The starting design is an 84-residue helical minibinder that lays three helices against a bacterial 4Fe-4S binding protein. Nothing here is measured in a lab: both the structures and the effect of each substitution are computed predictions.

Target sequence: MPIKTLDEELCNGCKICVDVCPEDVLRMRDEDRKAQIRYPQDCVACLLCEYFCPVKAIEVTVDKARPVPPAYAGLL

Starting binder: SEAEKMFARLSDEQFLNIMLRIIRLIRKYIKQGEKDAKSMKIITVAADMLTVGRDLMIENLPDDAAEMQDAIDEAEDLIDDYLN

Computed backbone of the complex, before any changes:
């Protein structure tokens, strides 16, 4: 599954990752109001939650078997 | 930039889908009209991604850039009105 981890110790409860996820992979936990990975099978590797998280608590992997587009080869 | 590094990890199809999602995210938070810290953060990050992604689309995917041009221009106008 593309989404791998959410570090609850780092999470500040801002809800940004829940709001930006297009597939409802994440939910806020009632007990401490921190984000949790609830439906990782729905993750589409869009990287929005990882990029938007202000504390970098989330790790997402991208399948390296996909070819890099020619437009981005010079950025590597 | 960090946005350029993120986009470099993506296929063309993933990149175009993310650009559409960024536009929808901008419209959602501006339509809500709130200026709290969360909304400002989301709009600020999304605006940077839109600018970087637009430049990359024009350079590398010009037909797709032309197709999305009106949506991108509208989103940039919304961001300018929201932040100023």
């Amino acid at each position: 599954m593309p989404i791998k981890t959410l570090d609850e110790e780092l999470c500040n409860g801002c809800k940004i990752c829940v709001d930006v996820c297009p597939e409802d992979v994440l939910r806020m936990r009632d007990e401490d109001r921190k984000a949790q990975i609830r439906y990782p099978q729905d993750c589409v590797a869009c990287l929005l939650c990882e990029y938007f998280c202000p504390v970098k608590a989330i790790e997402v992997t991208v399948d390296k078997a996909r070819p890099v587009p020619p437009a981005y080869a010079g950025l590597l | 930039s960090e946005a350029e590094k993120m986009f470099a990890r993506l296929s063309d199809e993933q990149f175009l889908n993310i650009m559409l999602r960024i536009i929808r995210l901008i419209r959602k938070y501006i339509k809500q009209g709130e200026k709290d810290a969360k909304s400002m953060k989301i709009i600020t990050v999304a605006a940077d991604m839109l600018t970087v992604g637009r430049d990359l689309m024009i350079e590398n995917l010009p037909d797709d850039a032309a197709e999305m041009q009106d949506a991108i221009d509208e989103a940039e106008d919304l961001i300018d009105d929201y932040l100023n």

Binder helix 1 rests on target Leu47 and Tyr51, with its Arg9 forming a salt bridge to target Glu50. Helix 2 runs past target Cys46, Pro22 and Val20, while helix 3 covers target Ile16, Tyr51 and Phe52. Each trial is compared with the parent, meaning the best design so far.

What happens when binder Lys41 to Tyr and Val45 to Lys are made together in helix 3? The modelled interface improves, and this variant becomes the parent. Lys41 only grazes target Ile16, whereas the tyrosine lies against target Ile16, Phe52 and Pro54 and hydrogen bonds to the Phe52 backbone. Binder Lys45 keeps valine's contacts with target Tyr51 and Phe52 and adds a hydrogen bond to Tyr51. A ring plausibly suits this nonpolar patch, but neither substitution can be credited alone.

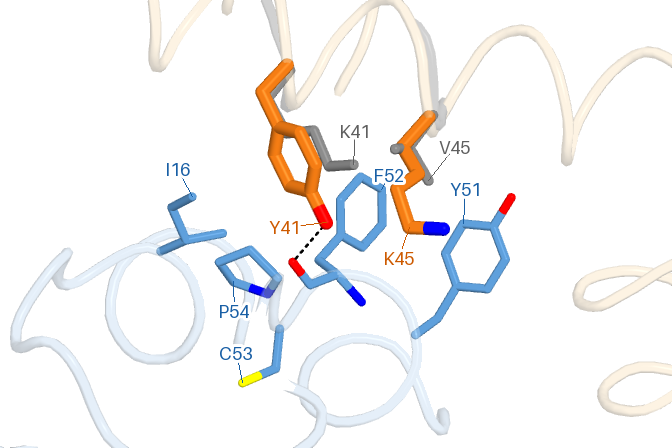
Lys41 to Tyr and Val45 to Lys, with old side chains gray, new ones orange, and target residues including Ile16, Tyr51 and Phe52 blue. Dashes in these pictures mark polar contacts in a single prediction; some don't hold up in repeat predictions, and the text doesn't count them.

How does the binder respond to Ser11 to Asp, in its first loop, with Asp48 to Glu in helix 3? The prediction is about level, so the parent stays. Neither residue at binder position 11 holds a steady target contact, and either acid at 48 merely brushes target Tyr51.

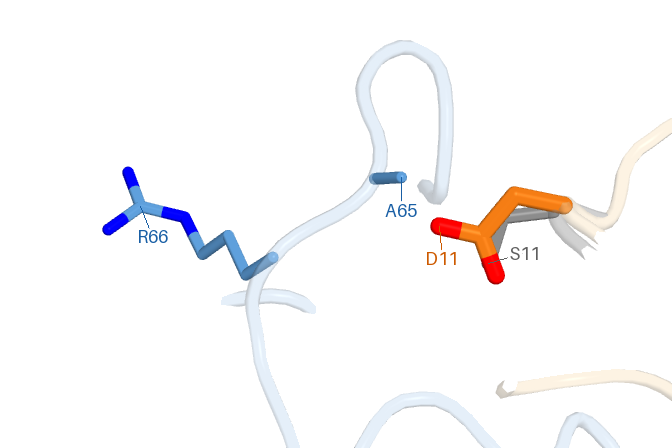
Ser11 to Asp, shown with target Ala65 and Arg66.

What comes of binder Arg9 to Lys in helix 1 plus Ala46 to Leu in helix 3? There is no clear predicted change, and neither is kept. Lysine preserves the packing on target Leu47 and the salt bridge to Glu50, though not arginine's hydrogen bond to the target Val60 backbone. Leucine meets target Phe52, as alanine already does.

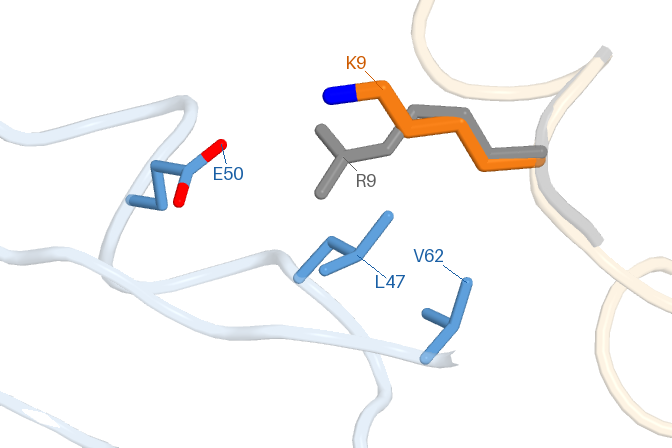
Arg9 to Lys beside target Leu47, Glu50 and Val62.

Does binder Met49 to Ile, in helix 3, make a difference? The modelled interface holds steady, and methionine stays. The side chain trades target Leu48 for Phe52 while remaining on Tyr51, which suggests that either hydrophobic residue can serve here.

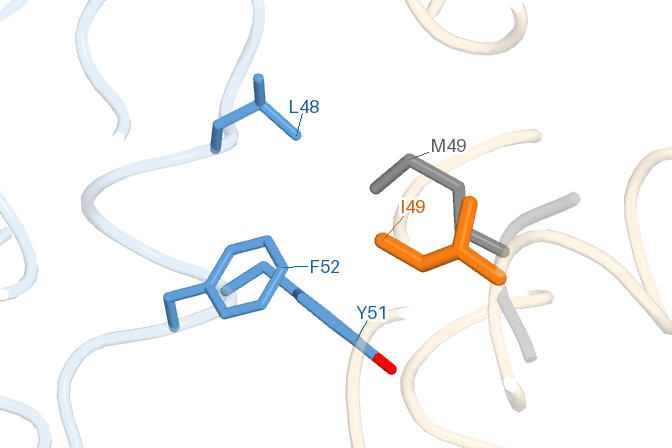
Met49 to Ile with target Leu48, Tyr51 and Phe52.

What about binder Ala3 to Trp in helix 1, paired with Glu59 to Tyr in helix 3? The prediction is essentially unchanged, as is the parent. Despite its large ring, tryptophan finds only alanine's partner, target Tyr51. Binder position 59 has no lasting contact with the target in either form.

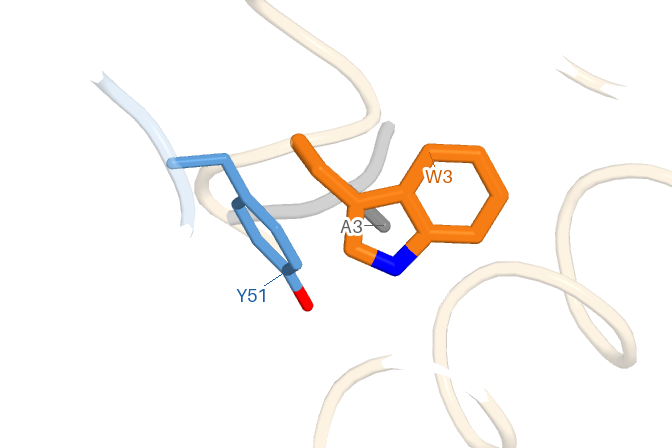
Ala3 to Trp next to target Tyr51.

How does binder Arg21 to Ile, in helix 2, fare? It brings a predicted gain and is carried forward. Arginine touches target Pro22 and Leu48 but forms no salt bridge in the parent. Isoleucine keeps both partners and adds target Tyr72, while binder Leu10, Ser11 and Glu13 settle against target Val62, Lys64 and Val68. These largely nonpolar surroundings of position 21 probably accommodate a hydrocarbon better than a charge.

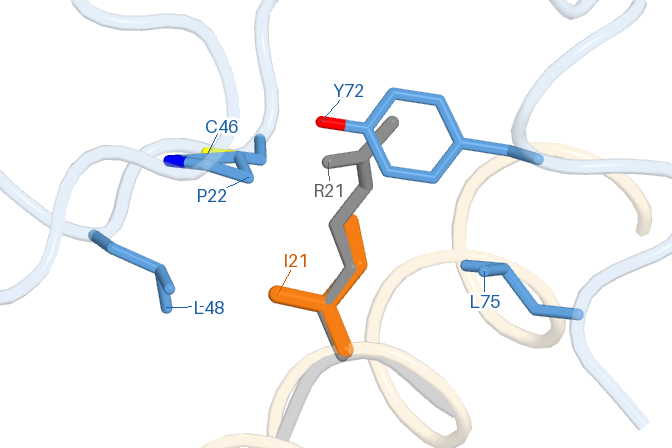
Arg21 to Ile among target Pro22, Leu48 and Tyr72.

What follows from binder Gln14 to Tyr in helix 2 and Asp48 to Thr in helix 3? The modelled interface deteriorates, so both are dropped. Glutamine hydrogen bonds to the target backbone at Asp63 and Arg66, whereas tyrosine instead leans on target Val44 and Val68. Threonine also gives up aspartate's hydrogen bond to target Tyr51. Lost polar contacts at either site could account for the result.

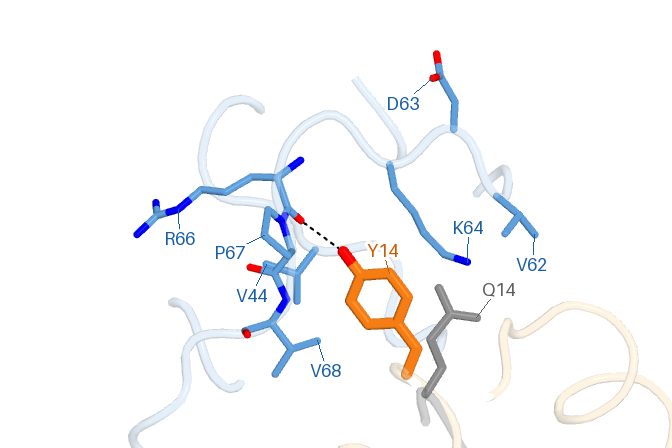
Gln14 to Tyr with target Val44, Asp63, Arg66 and Val68.

What is the effect of binder Gln14 to Asn with Asn17 to Asp, both in helix 2? The pair gives a predicted loss and is set aside. The shorter amide at 14 bonds to the backbone of target Val44 in place of Asp63 and Arg66. Aspartate at 17 loses asparagine's packing against target Val68 and Tyr72, and the binder shifts on the target. Reduced reach and a charge beside nonpolar groups may both contribute.

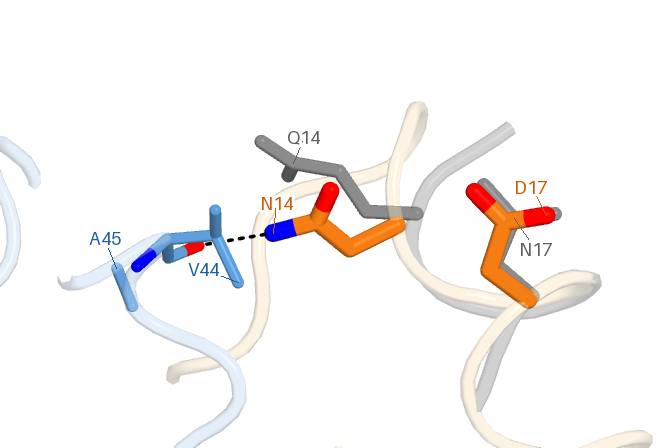
Gln14 to Asn and Asn17 to Asp, shown with target Val44 and Ala45.

Where do binder Arg24 to Asn in helix 2 and Lys45 to Gln in helix 3 lead? They lead to a predicted loss, leaving the parent in place. Asparagine sits more firmly on target Leu75 than arginine does. Glutamine stays on target Tyr51 and Phe52 and removes a positive charge near target Lys56. These local changes do not explain the outcome, though elsewhere binder Ala8 and Gln14 lose hydrogen bonds to target Lys64 and Asp63.

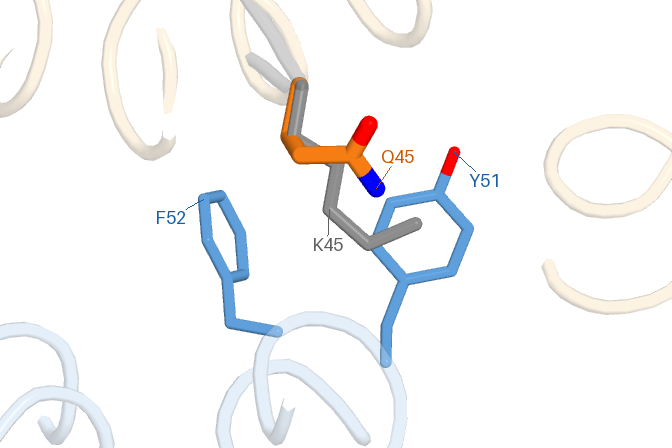
Lys45 to Gln beside target Tyr51 and Phe52.

What if binder helix 2 takes Asn17 to Ser and Ile18 to Pro? The modelled interface comes out about the same, and the parent is retained. Serine leaves target Val68 and Tyr72, and proline only skims target Cys46, where isoleucine packs. Proline also tends to disturb helices, so the tolerance is surprising. New contacts, including binder Leu20 with target Tyr72, may compensate.

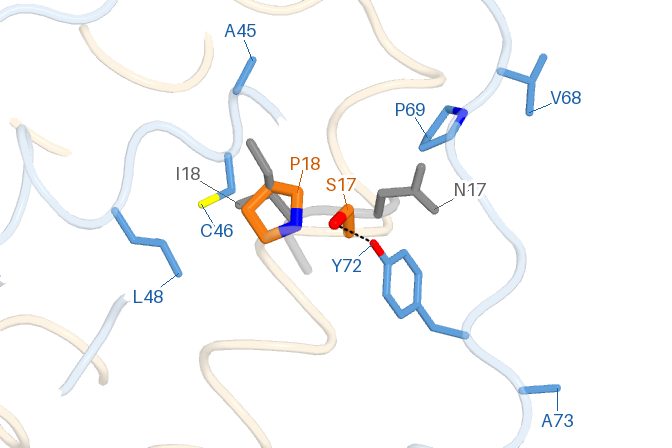
Asn17 to Ser and Ile18 to Pro with target Cys46, Val68 and Tyr72.

How does binder Ile21 to Val compare with the parent? The modelled interface deteriorates, so isoleucine remains. Valine, one carbon smaller, still meets target Leu48 but no longer reaches Pro22 or Tyr72. Taken with the arginine result, this suggests that the site needs sufficient reach as well as nonpolar character.

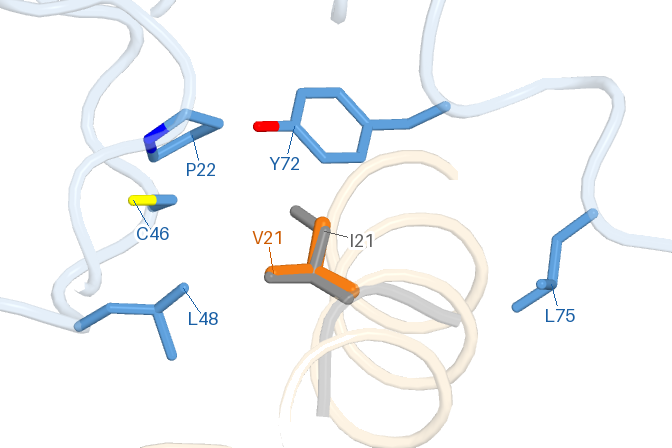
Ile21 to Val among target Pro22, Leu48 and Tyr72.

What do binder Leu25 to Phe and Tyr29 to Phe, late in helix 2, do together? They yield a predicted gain, and both enter the parent. Position 25 keeps target Val20 but loses Phe52, and position 29 gives up its faint touch on target Asp19. Elsewhere, binder Lys38 gains a hydrogen bond to the target Cys14 backbone. The contacts at the substituted positions offer no clear reason for the gain.

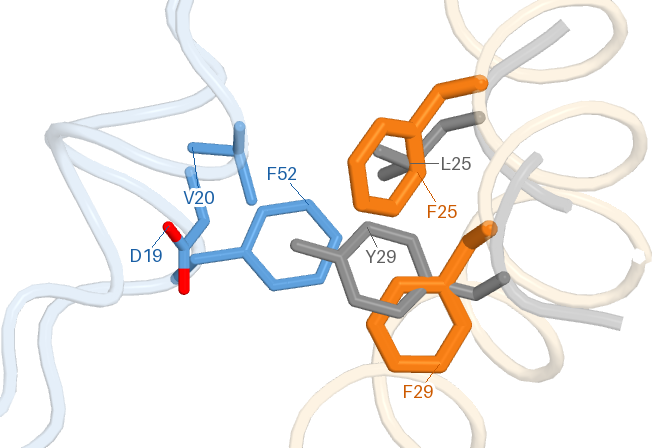
Leu25 to Phe and Tyr29 to Phe with target Asp19, Val20 and Phe52.

What results from binder Leu20 to Ile in helix 2 alongside Ala46 to Leu in helix 3? A loss is predicted, and neither is adopted. Position 20 moves from target Leu75 and Leu76 to Ala71, Tyr72 and Leu75, while binder Asn17 and Ile21 lose their hold on target Tyr72. Position 46 stays on target Phe52. Since Leu46 is tolerated in an earlier pairing, the rearrangement around Tyr72 is a plausible cause, though this trial does not isolate it.

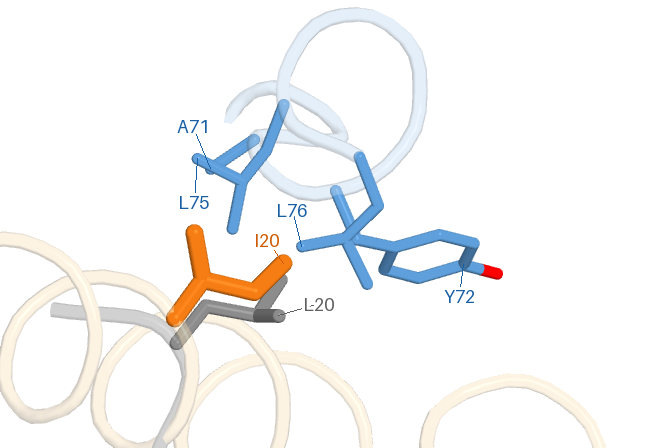
Leu20 to Ile beside target Ala71, Tyr72, Leu75 and Leu76.

And if binder Ala46 to Leu is instead combined with its neighbor, Lys45 to Ile? The modelled interface deteriorates, and the parent stands. Both positions keep their packing partners, target Tyr51 and Phe52 for 45 and Phe52 for 46, but the hydrogen bonding between binder Lys45 and target Tyr51 disappears. Hydrophobic contact alone may be insufficient at 45, although the added bulk at 46 could also matter.

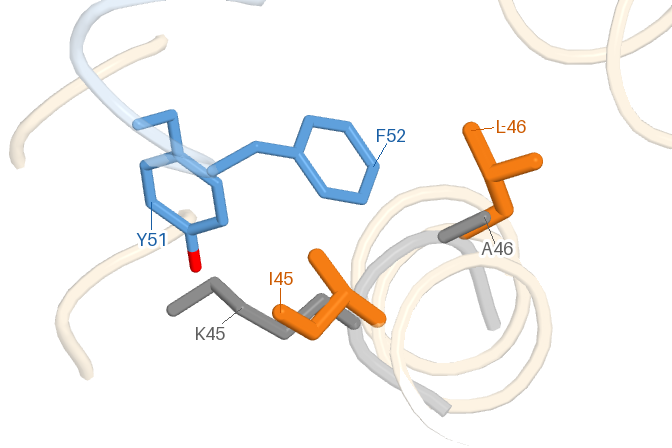
Lys45 to Ile and Ala46 to Leu with target Tyr51 and Phe52.

How do binder Ile18 to Val and Ile30 to Ala, both in helix 2, turn out? The modelled interface improves, making this the new parent. Valine retains the contact with target Cys46, and position 30 has no steady target partner before or after. Binder Ser11 and Ile21 regain target Lys64 and Leu48, respectively. Smaller side chains may let the helix seat better, but their separate contributions are unknown.

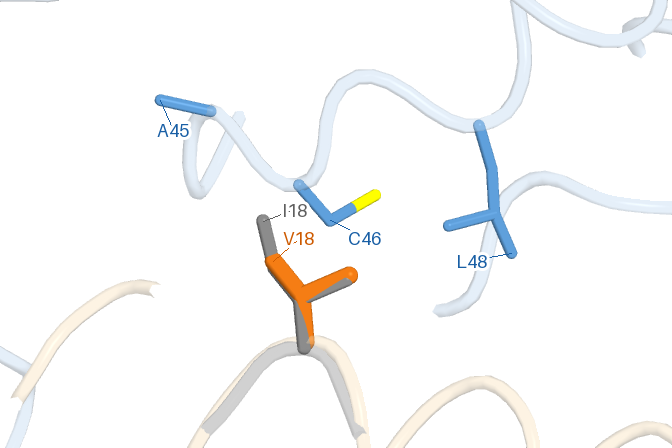
Ile18 to Val near target Ala45, Cys46 and Leu48.

What does binder Ala3 to Lys do in helix 1? It produces a predicted loss, so alanine is kept. Lysine still lies on target Tyr51, but binder Glu2 loses its packing there and binder Lys45 its hydrogen bonding. Tryptophan's earlier tolerance argues against size alone as the cause. Perhaps the added positive charge unsettles the residues gathered around this tyrosine.

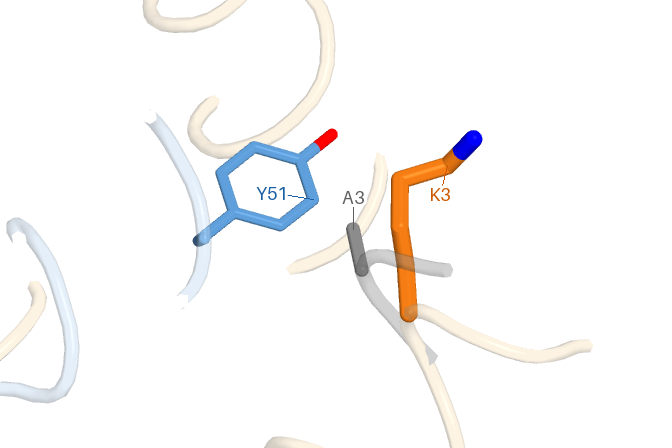
Ala3 to Lys next to target Tyr51.

What is the outcome of binder Glu13 to Trp with Phe25 to Arg, along helix 2? The modelled interface deteriorates, and both are discarded. Tryptophan makes only glancing contact with target Val68, against which glutamate packs. Arginine remains on target Val20 but brings a charge to that nonpolar side chain, and binder Lys45 loses its hydrogen bonding to target Tyr51. Either substitution could be responsible.

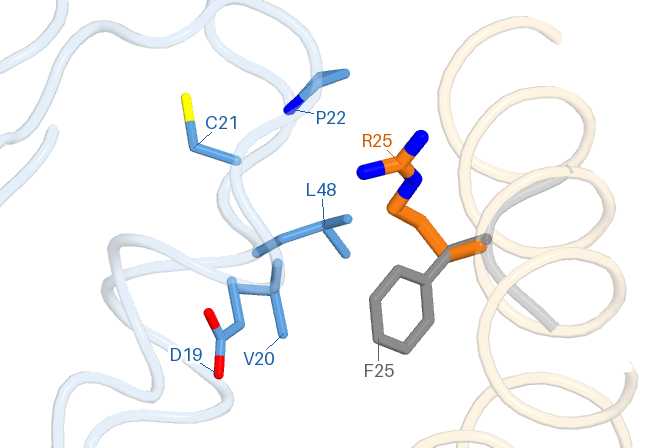
Phe25 to Arg with target Asp19, Val20, Pro22 and Leu48.

How does binder helix 2 take Gln14 to Asp together with Arg24 to Val? The result is a predicted loss, and the parent is unchanged. Aspartate holds no steady contact, forfeiting glutamine's bonds to the target backbone at Asp63 and Arg66 and its packing on Lys64. Valine keeps target Leu75 and adds Tyr72. Aspartate is shorter than glutamine and cannot donate a side-chain hydrogen bond, which may explain why it lets go of this loop.

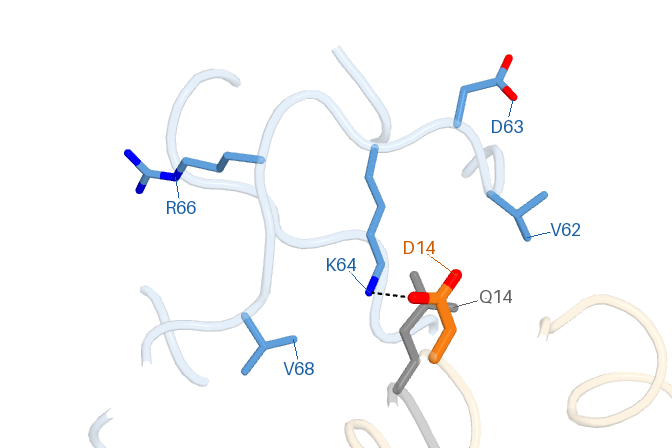
Gln14 to Asp beside target Asp63, Lys64 and Arg66.

What happens with binder Glu2 to Asp in helix 1 and Ile42 to Pro in helix 3? The predicted loss is large, and neither is kept. Aspartate loses glutamate's salt bridge to target Lys56 and scarcely reaches Tyr51. Proline keeps target Phe52 but loses Ile16, and the binder shifts, shedding contacts with target Val62 and Lys64. Lacking a backbone amide hydrogen, proline may distort helix 3, though the shortened acid could share the blame.

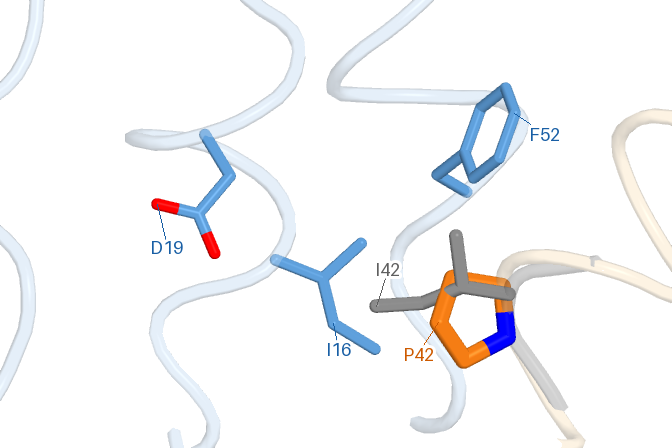
Ile42 to Pro with target Ile16, Asp19 and Phe52.

The best design overall carries Ile18 to Val, Arg21 to Ile, Leu25 to Phe, Tyr29 to Phe, Ile30 to Ala, Lys41 to Tyr and Val45 to Lys. It shows a large predicted gain over the start, and its interface is modelled with confidence.

Final binder: SEAEKMFARLSDEQFLNVMLIIIRFIRKFAKQGEKDAKSMYIITKAADMLTVGRDLMIENLPDDAAEMQDAIDEAEDLIDDYLN

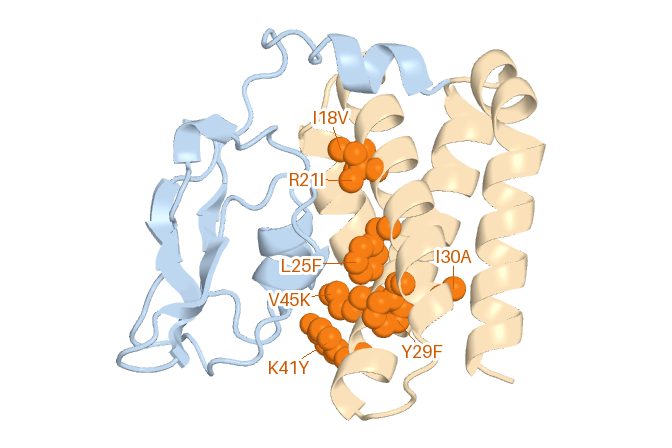
The whole final complex, with the target pale blue, the binder pale orange and side chains that differ from the start as orange spheres.

The predictions favor a binder that covers the target's nonpolar surface around Leu47, Leu48, Tyr51 and Phe52 while hydrogen bonding to exposed backbone nearby. The clearest preference is at binder position 21, where isoleucine spans target Pro22, Leu48 and Tyr72 and outperforms both arginine and valine. From paired substitutions, and so with less certainty, they favor binder Tyr41 and Lys45, which combine packing with hydrogen bonds, and Gln14, whose amide reaches the target backbone at Asp63 and Arg66. Nonpolar binder residues at 18, 20, 25, 42 and 49 extend the packing, while binder Glu2, Arg9 and Lys38 pair with target Lys56, Glu50 and Asp19.

The predictions disfavor lysine at binder position 3, along with combinations that replace Gln14 or Lys45, put isoleucine at 20 or bring arginine to 25. They weigh most heavily against proline at 42 together with a shortened acid at 2.